The target was a thioesterase superfamily protein from Betaproteobacteria.

Target sequence: MNTSQARIPTLRVRALPSSTNAYGQVQAGWLMGQIDMAGSMVAERLSKGPVTTVAVNAFQFAAPIQVGDTVSLYVDTLRVGQKSLTFKICVLAERLQGEEVLVTEVIVTFVAIDSNGKSRLLSKAD

Starting antibody Fv, numbered sequentially along each chain: VH: EVQLVQSGAEVKKPGESLKISCKGSGYKFTSYWIAWVRQMPGKGLEWMGMIFPSNSVKRYSPSFQGQVTISADKSITTAYLQWSSLKASDTAMYYCARSSVRGDPESLYWGQGTLVTVSS VL: DIVMTQTPLSSPVTLGQPASISCRSSQSLDISKGENGLSWLQQRPGQPPRLLIYKGSNRASGVPDRFSGSGAGTDFTLKISRVEAEDVGVYYCMQILLTPWTFGGGTKVEIK

Predicted structure:
């Protein structure tokens, strides 16, 4: 057995032409949507209910995403508060030719909410 | 077997340039951070910065930003730490360390260290 | 930056007796599933650091079971149940969850 086992990403998605602007560039907003989706999936499970994004820190692109890239998002829990959850989300892109590049690392904070959109304790799902 | 092999000890004078190396083997070099850590004589460990060799993403400690250059050559699986003008206070042991970008701290491995002595 | 504070600075120990090292972080290192981001390094005289304990309590490969890590939140402890001659060295707590990576000031374990 190999000494390390590859981690399964929280979200893996292919960048498609539908994700591009008028100049054929994959939009940062598309990636932000993927980041929010990946983080919220984990946050929803931990909070057992709906969450809302309250902060995105240190979001800088180290490399662009290209059409055809396989984009993998890895979510690590950094903090579990009374009502909030903070994650580090690492974004890797595999180019069509197989090279893997680091696109970004971002810190995202979610807050658990009730059916009225007000914050709630993680222990109380609505 | 994961190995990080660093270049040999250096004796330098203030004002000279220096580039020390860390060669990784036994793993996919481009998929892990290579960090540099300083240990001044008789002192603890200080993180200087790190590089992701695939696309040369760099992070520097604020204390070392602008003081050193971190680089990598993925074709020979080697990371570098470079000074344009050494100071006597740069006398220290310098370690490279591999770290997972994916949050696997058990993947942390250390090189053997490179002693840099800077004296007039 | 996460400040790591280690005590004691020096721990002289009689061979075969236990040693205990404390680390306090300036903010919680807790992560999901009861895990935390606290690691312990061992640096024997003249050698590079090596990973001893990760995620607060997991022993790295090849680390004897006389080493144990415990703690949560901001307070962490490394214990050596029976100190052997080969355990002489400096021990550091460390976090690499966030940059900059930060280390405790180190604790020297020595045989008296």
């Amino acid at each position: 057995m190999n000494t390390s086992q590859a981690r399964i990403p929280t979200l893996r998605v292919r960048a498609l032409p539908s994700s591009t602007n008028a100049y054929g560039q994959v939009q940062a907003g598309w990636l932000m949507g993927q980041i929010d989706m990946a983080g919220s999936m984990v946050a929803e499970r931990l909070s057992k209910g709906p969450v809302t994004t309250v902060a995105v820190n240190a979001f800088q692109f180290a490399a662009p995403i290209q059409v055809g890239d396989t984009v993998s998002l890895y979510v690590d829990t950094l903090r579990v508060g009374q009502k909030s959850l903070t994650f580090k989300i690492c974004v890797l892109a595999e180019r069509l030719q197989g090279e893997e590049v680091l696109v970004t690392e971002v810190i995202v904070t979610f807050v658990a909410i009730d059916s009225n959109g007000k914050s709630r304790l993680l222990s109380k799902a609505d | 077997e994961v190995q990080l092999v660093q270049s040999g000890a250096e004796v330098k004078k203030p004002g000279e340039s220096l580039k020390i190396s860390c060669k990784g083997s036994g793993y996919k070099f481009t998929s892990y951070w290579i960090a540099w850590v300083r240990q001044m004589p008789g002192k603890g460990l200080e993180w200087m910065g790190m590089i992701f060799p695939s696309n040369s993403v760099k992070r520097y400690s604020p204390s070392f930003q602008g003081q050193v250059t971190i680089s990598a050559d993925k074709s020979i699986t080697t990371a570098y730490l470079q000074w344009s003008s050494l100071k006597a206070s740069d006398t220290a042991m310098y370690y490279c360390a591999r770290s997972s970008v994916r949050g696997d701290p058990e993947s942390l491995y250390w090189g053997q260290g490179t002693l840099v002595t800077v004296s007039s | 930056d996460i400040v790591m504070t280690q005590t004691p600075l020096s721990s002289p120990v009689t061979l075969g007796q236990p040693a205990s090292i404390s680390c306090r972080s300036s903010q919680s290192l807790d992560i999901s599933k009861g895990e935390n981001g606290l690691s312990w390094l061992q640096q024997r005289p003249g050698q590079p650091p090596r990973l001893l304990i990760y995620k607060g309590s997991n022993r790295a490969s090849g680390v004897p079971d006389r080493f144990s890590g415990s703690g949560a939140g901001t307070d962490f402890t490394l214990k050596i149940s029976r100190v052997e001659a080969e355990d002489v060295g400096v021990y550091y707590c460390m976090q690499i969850l966030l940059t900059p990576w930060t280390f405790g000031g180190g604790t020297k374990v020595e045989i008296k």

All structures and changes in binding described here were predicted, not measured.

The first mutant carried heavy G103D, in CDR-H3, and predicted affinity increased. Gly103 had only brushed target Arg7, and Asp103 made similarly light contact with target Ser4, Gln5 and Arg7. Next door, however, the backbones of heavy Val101 and Arg102 gained hydrogen bonds to target Arg7, suggesting that removing a flexible glycine steadied the loop. This mutant became the template, the design on which further replacements were made.

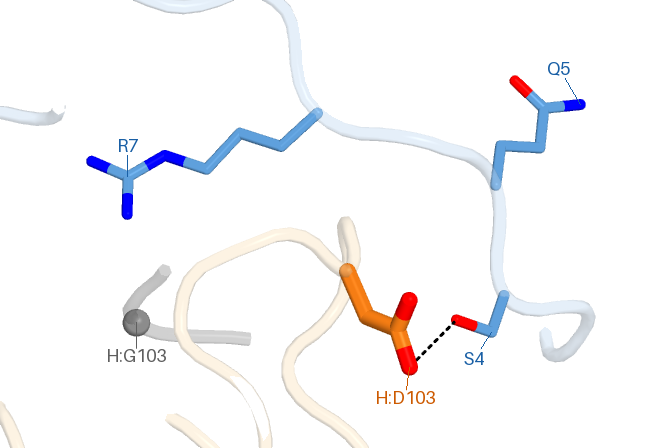
Heavy G103D near target Ser4, Gln5 and Arg7, with the old residue in gray, the new in orange and the target's in blue. The close-ups each come from a single predicted structure, whose polar contacts are dashed; the discussion ignores those that don't recur across predictions.

Light D30L, in CDR-L1, left predicted affinity about the same. Asp30 had grazed target Thr77, Leu78 and Arg79, while Leu30 grazed only Thr77. Neither side chain seemed engaged enough for its chemistry to matter, and the template kept the aspartate.

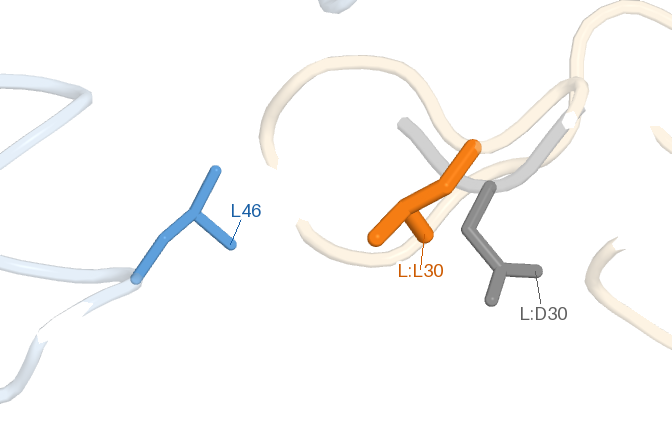
Light D30L, shown with target Leu46.

With heavy N55H and light L98N together, predicted affinity decreased sharply. In CDR-H2, Asn55 had rested against target Val101 and hydrogen-bonded to the backbone of target Leu102. In CDR-L3, Leu98 had lain against target Leu78. The mutant could not be placed reliably on the target, so its contacts were unknown. Losing either the hydrogen bond or the nonpolar contact could have been responsible, and both replacements were dropped.

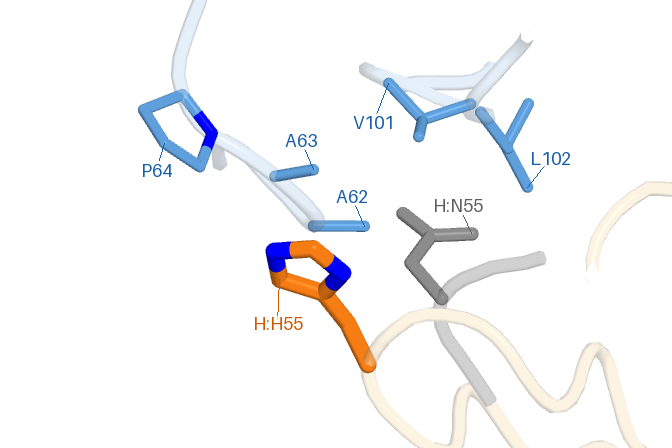
Heavy N55H among target Ala62, Ala63, Pro64, Val101 and Leu102.

Heavy R102P, in CDR-H3, caused a large decrease in predicted affinity. Arg102 had formed a backbone-to-backbone hydrogen bond with target Arg7, leaned on target Tyr74 and made a salt bridge with target Glu100. No dependable binding pose emerged for the mutant. Proline lacks both the charge and a backbone NH, and it may also have bent the loop. Arginine stayed.

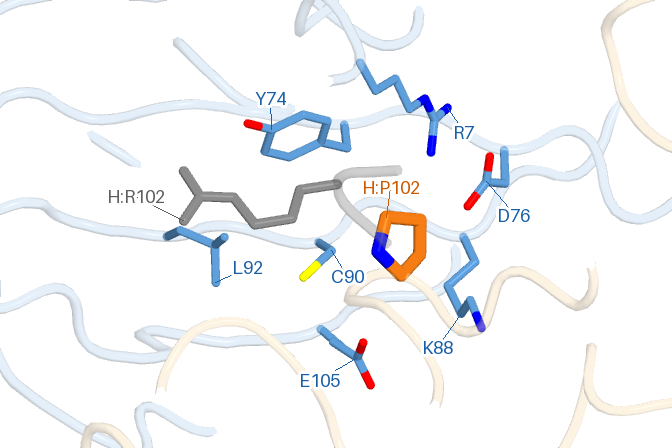
Heavy R102P overlaid on the template's pose, near target Arg7, Tyr74 and Leu92.

Predicted affinity increased when light L29V and I31E were combined in CDR-L1. Light position 29 had no consistent target contact before or after. Ile31 had packed against target Thr77 and bonded to it through its own backbone, whereas Glu31 only skimmed it. Elsewhere, heavy Glu106 gained packing and a hydrogen bond with target Ser4, and light Leu97 met target Asp76. A shift in the antibody's seating may have outweighed the local loss, though neither replacement could be credited alone. Both entered the template.

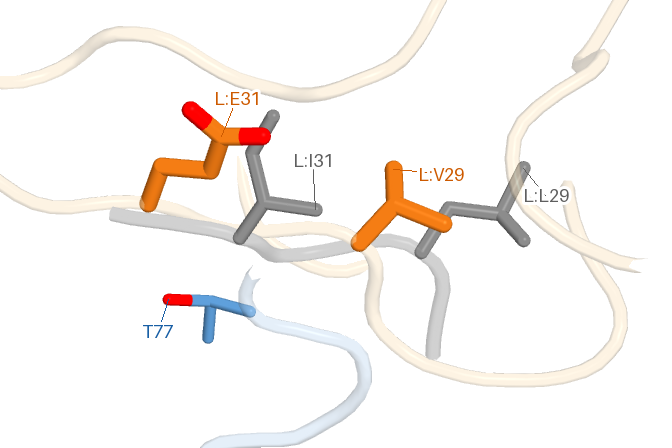
Light L29V and I31E, shown with target Thr77.

For heavy F52M, in CDR-H2, predicted affinity decreased steeply. Phe52 had sat against target Val101 and Leu102, and the mutant's position on the target was uncertain. Methionine is also hydrophobic, so the flat, rigid ring probably supplied a fit that a flexible chain could not. The template retained phenylalanine.

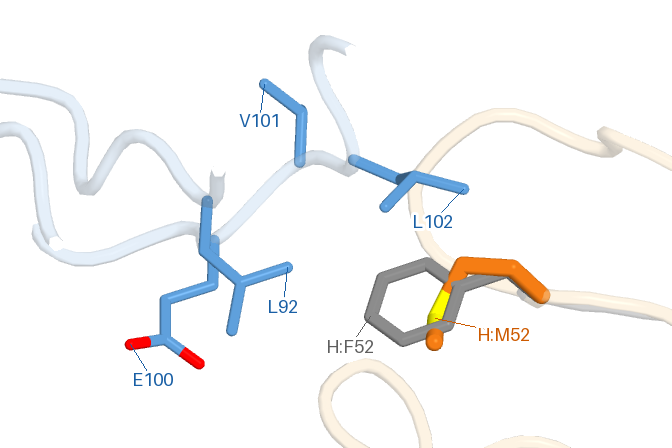
Heavy F52M overlaid on the template's pose, near target Leu92, Glu100, Val101 and Leu102.

The double mutant heavy W33N and V101D greatly decreased predicted affinity and was discarded. Trp33, in CDR-H1, had covered target Leu102. Heavy Val101, in CDR-H3, had nestled against target Tyr74, Cys90 and Leu92 while its backbone bonded to Arg7. No trustworthy complex was obtained. Polar side chains probably suited this largely nonpolar strand surface poorly, but the two effects could not be separated.

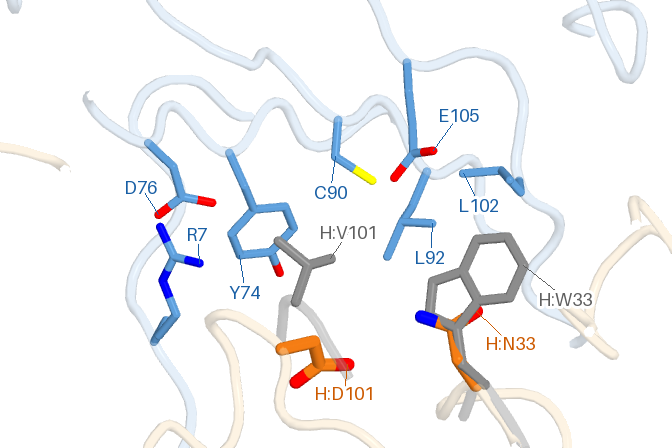
Heavy W33N and V101D overlaid on the template's pose, near target Tyr74, Cys90, Leu92 and Leu102.

Light K33I, in CDR-L1, increased predicted affinity and was carried forward. Neither lysine nor isoleucine held a persistent target contact in this comparison, and heavy Glu106 lost its interactions with target Ser4. The contacts did not explain the gain.

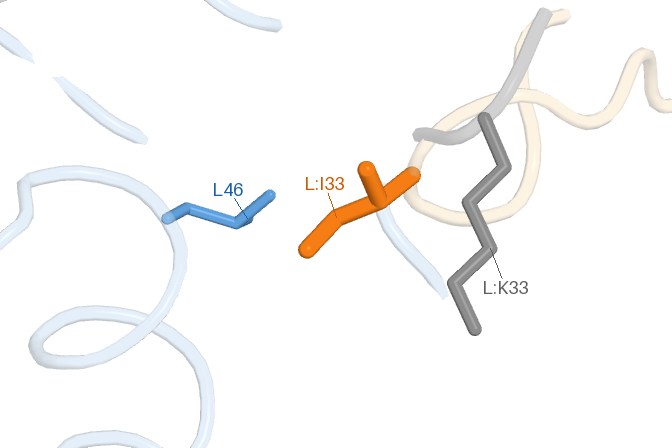
Light K33I, shown with target Leu46.

After heavy V101Y, predicted affinity decreased. Tyr101 preserved valine's backbone bond to target Arg7 and its packing with Tyr74 and Cys90. It also reached target Leu92, Leu102 and Glu105, hydrogen-bonding to the last. Meanwhile, heavy Asp104 lost its backbone bond with target Gln5. The bulky ring may have displaced the loop at a cost greater than its added contacts repaid, and valine remained.

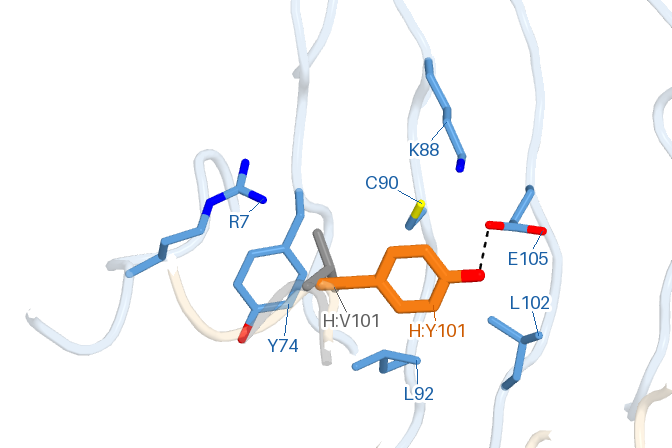
Heavy V101Y among target Arg7, Tyr74, Cys90, Leu92, Leu102 and Glu105.

A large decrease in predicted affinity followed heavy R102Y. Tyr102 still engaged target Arg7 and Tyr74, but gave up arginine's salt bridge with target Glu100 and its packing against Leu92 and Glu100. Heavy Val101 lost its hold on target Arg7 and Tyr74, and heavy Asp103 came close to the like-charged target Asp76. A new hydrogen bond from heavy Ser31 to target Glu100 apparently could not offset the lost charge pair and disturbed loop. The template was unchanged.

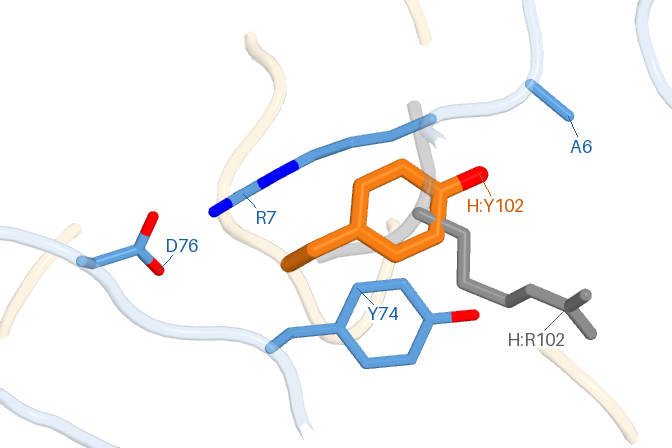
Heavy R102Y near target Ala6, Arg7, Tyr74 and Asp76.

Heavy F29K, in CDR-H1, brought an increase in predicted affinity. Phe29 had made no lasting target contact, whereas Lys29 formed a salt bridge with target Glu100. Heavy Ser31 gained a hydrogen bond to that glutamate and packing with target Leu92, and heavy Val57 met target Ala62. Contacts from heavy Lys28, Ser54 and Asp104 to target Gly98, Glu99 and Gln5, respectively, were lost. Another positive charge beside this acidic stretch plausibly made the trade worthwhile, and Lys29 joined the template.

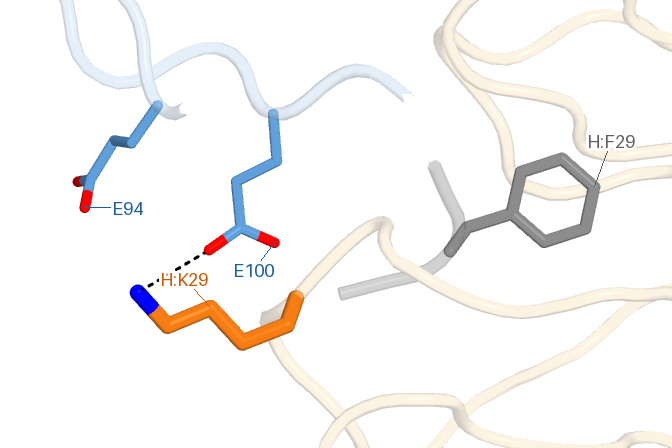
Heavy F29K near target Glu94 and Glu100.

Predicted affinity decreased with heavy R102N, which was not kept. Asn102 retained the backbone bond with target Arg7 and packing against Tyr74 and Leu92. However, the salt bridge with target Glu100 became a hydrogen bond, the bond to Tyr74 disappeared, and heavy Asp103 lost its bonds to target Ala6 and Arg7. Keeping some hold on Glu100 may explain why asparagine cost less than proline or tyrosine had on earlier templates.

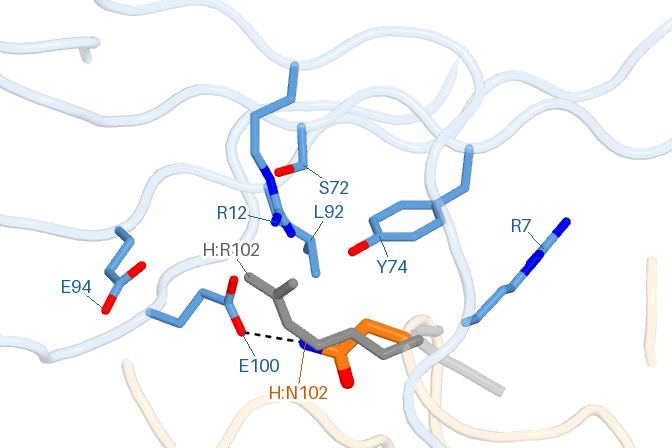
Heavy R102N among target Arg7, Arg12, Tyr74, Leu92 and Glu100.

Heavy Y109L, at the end of CDR-H3, made no appreciable difference to predicted affinity. Tyr109 had lightly touched target Asn2, Thr3 and Ser4, and Leu109 held no stable contact. That fringe of the interface seemed to contribute little, and the template kept tyrosine.

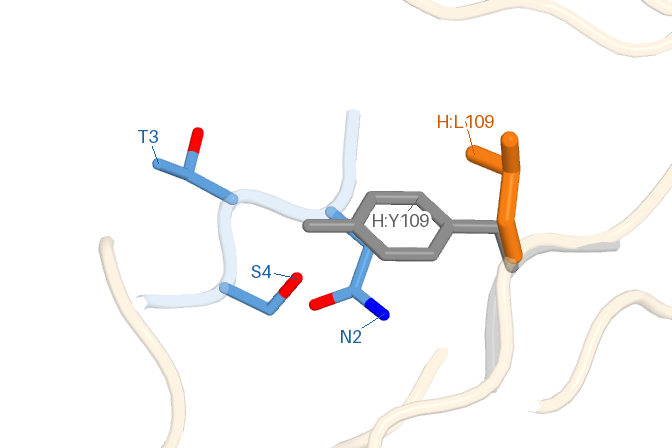
Heavy Y109L near target Asn2, Thr3 and Ser4.

When heavy S31F in CDR-H1 was paired with heavy S54R in CDR-H2, predicted affinity decreased strongly. Both serines had hydrogen-bonded to target Glu100, Ser54 to its backbone. Their replacements offered only packing, Phe31 against target Leu92 and Glu100, and Arg54 against target Val101. Heavy Asp103 also lost its bonds to target Ala6 and Arg7. Small hydroxyl groups appeared to fit better than bulk, although either replacement could have dominated. Neither was retained.

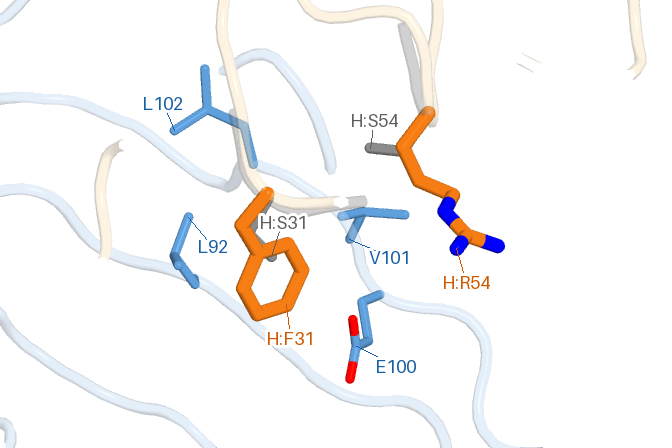
Heavy S31F and S54R near target Leu92, Glu100, Val101 and Leu102.

Heavy N55M decreased predicted affinity by a wide margin. Met55 lay against target Ala62, Val101 and Leu102 but could not reproduce asparagine's hydrogen bond to the Leu102 backbone. Heavy Ser54 lost its bond to target Glu100, and heavy Val57 came away from target Ala62 and Leu102. The short amide probably anchored CDR-H2 to this strand, consistent with the earlier mutant containing N55H. Asparagine stayed.

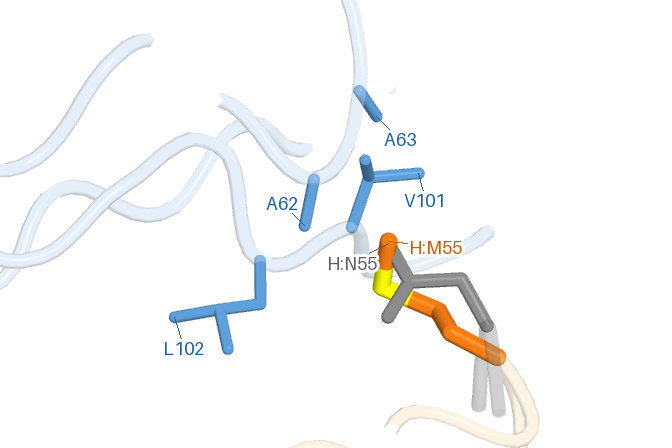
Heavy N55M among target Ala62, Ala63, Val101 and Leu102.

With heavy D103E, predicted affinity held roughly steady. Glu103 kept the backbone hydrogen bond to target Arg7 and exchanged aspartate's bond to target Ala6 for packing against Ser4 and Gln5. Heavy Tyr109 also settled against target Ser4. Either acidic side chain seemed acceptable, and the template was left as it stood.

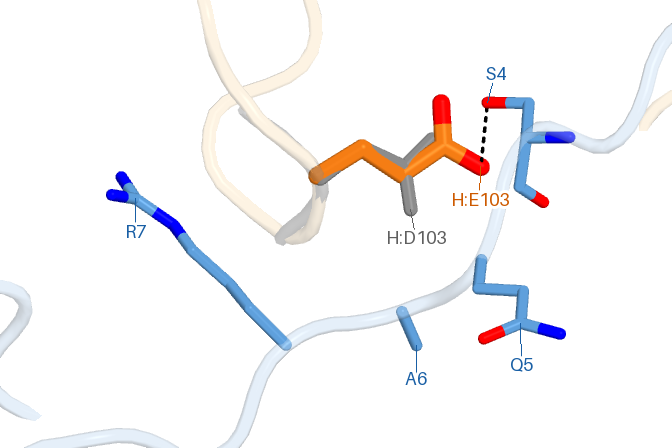
Heavy D103E near target Ser4, Gln5, Ala6 and Arg7.

The best design was the template carrying heavy F29K and G103D with light L29V, I31E and K33I. Its predicted affinity was far above that of the starting antibody, and its interface was modelled with confidence.

Final sequence: VH: EVQLVQSGAEVKKPGESLKISCKGSGYKKTSYWIAWVRQMPGKGLEWMGMIFPSNSVKRYSPSFQGQVTISADKSITTAYLQWSSLKASDTAMYYCARSSVRDDPESLYWGQGTLVTVSS VL: DIVMTQTPLSSPVTLGQPASISCRSSQSVDESIGENGLSWLQQRPGQPPRLLIYKGSNRASGVPDRFSGSGAGTDFTLKISRVEAEDVGVYYCMQILLTPWTFGGGTKVEIK

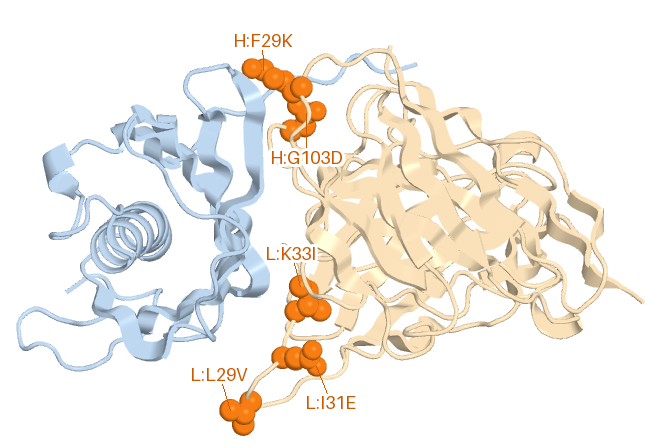
The final complex, with the target in pale blue, the antibody in pale orange and side chains that differ from the start as orange spheres.

Overall, the predictions favored positive charge around target Glu100, from heavy Lys29 and Arg102, with small hydrogen-bonding partners at heavy Ser31 and Ser54. They favored aromatic rings at heavy Phe52 and Trp33 over target Leu102, a short amide at heavy Asn55 for that residue's backbone, and compact, nonpolar heavy Val101 against target Tyr74, Cys90 and Leu92. Beside target Arg7, heavy position 103 fared better with an acidic residue than with glycine. Light Ile33, Leu97 and Leu98 supplied nonpolar packing around target Leu78 in the final model. The preferences at heavy positions 31, 33 and 54 and light position 98 were less certain, having been tested only in pairs. The changes to avoid, by these predictions, were removing heavy Arg102 or the heavy Phe52 ring, putting a bulky ring at heavy position 101, and trading well-placed hydrogen bonds for extra packing.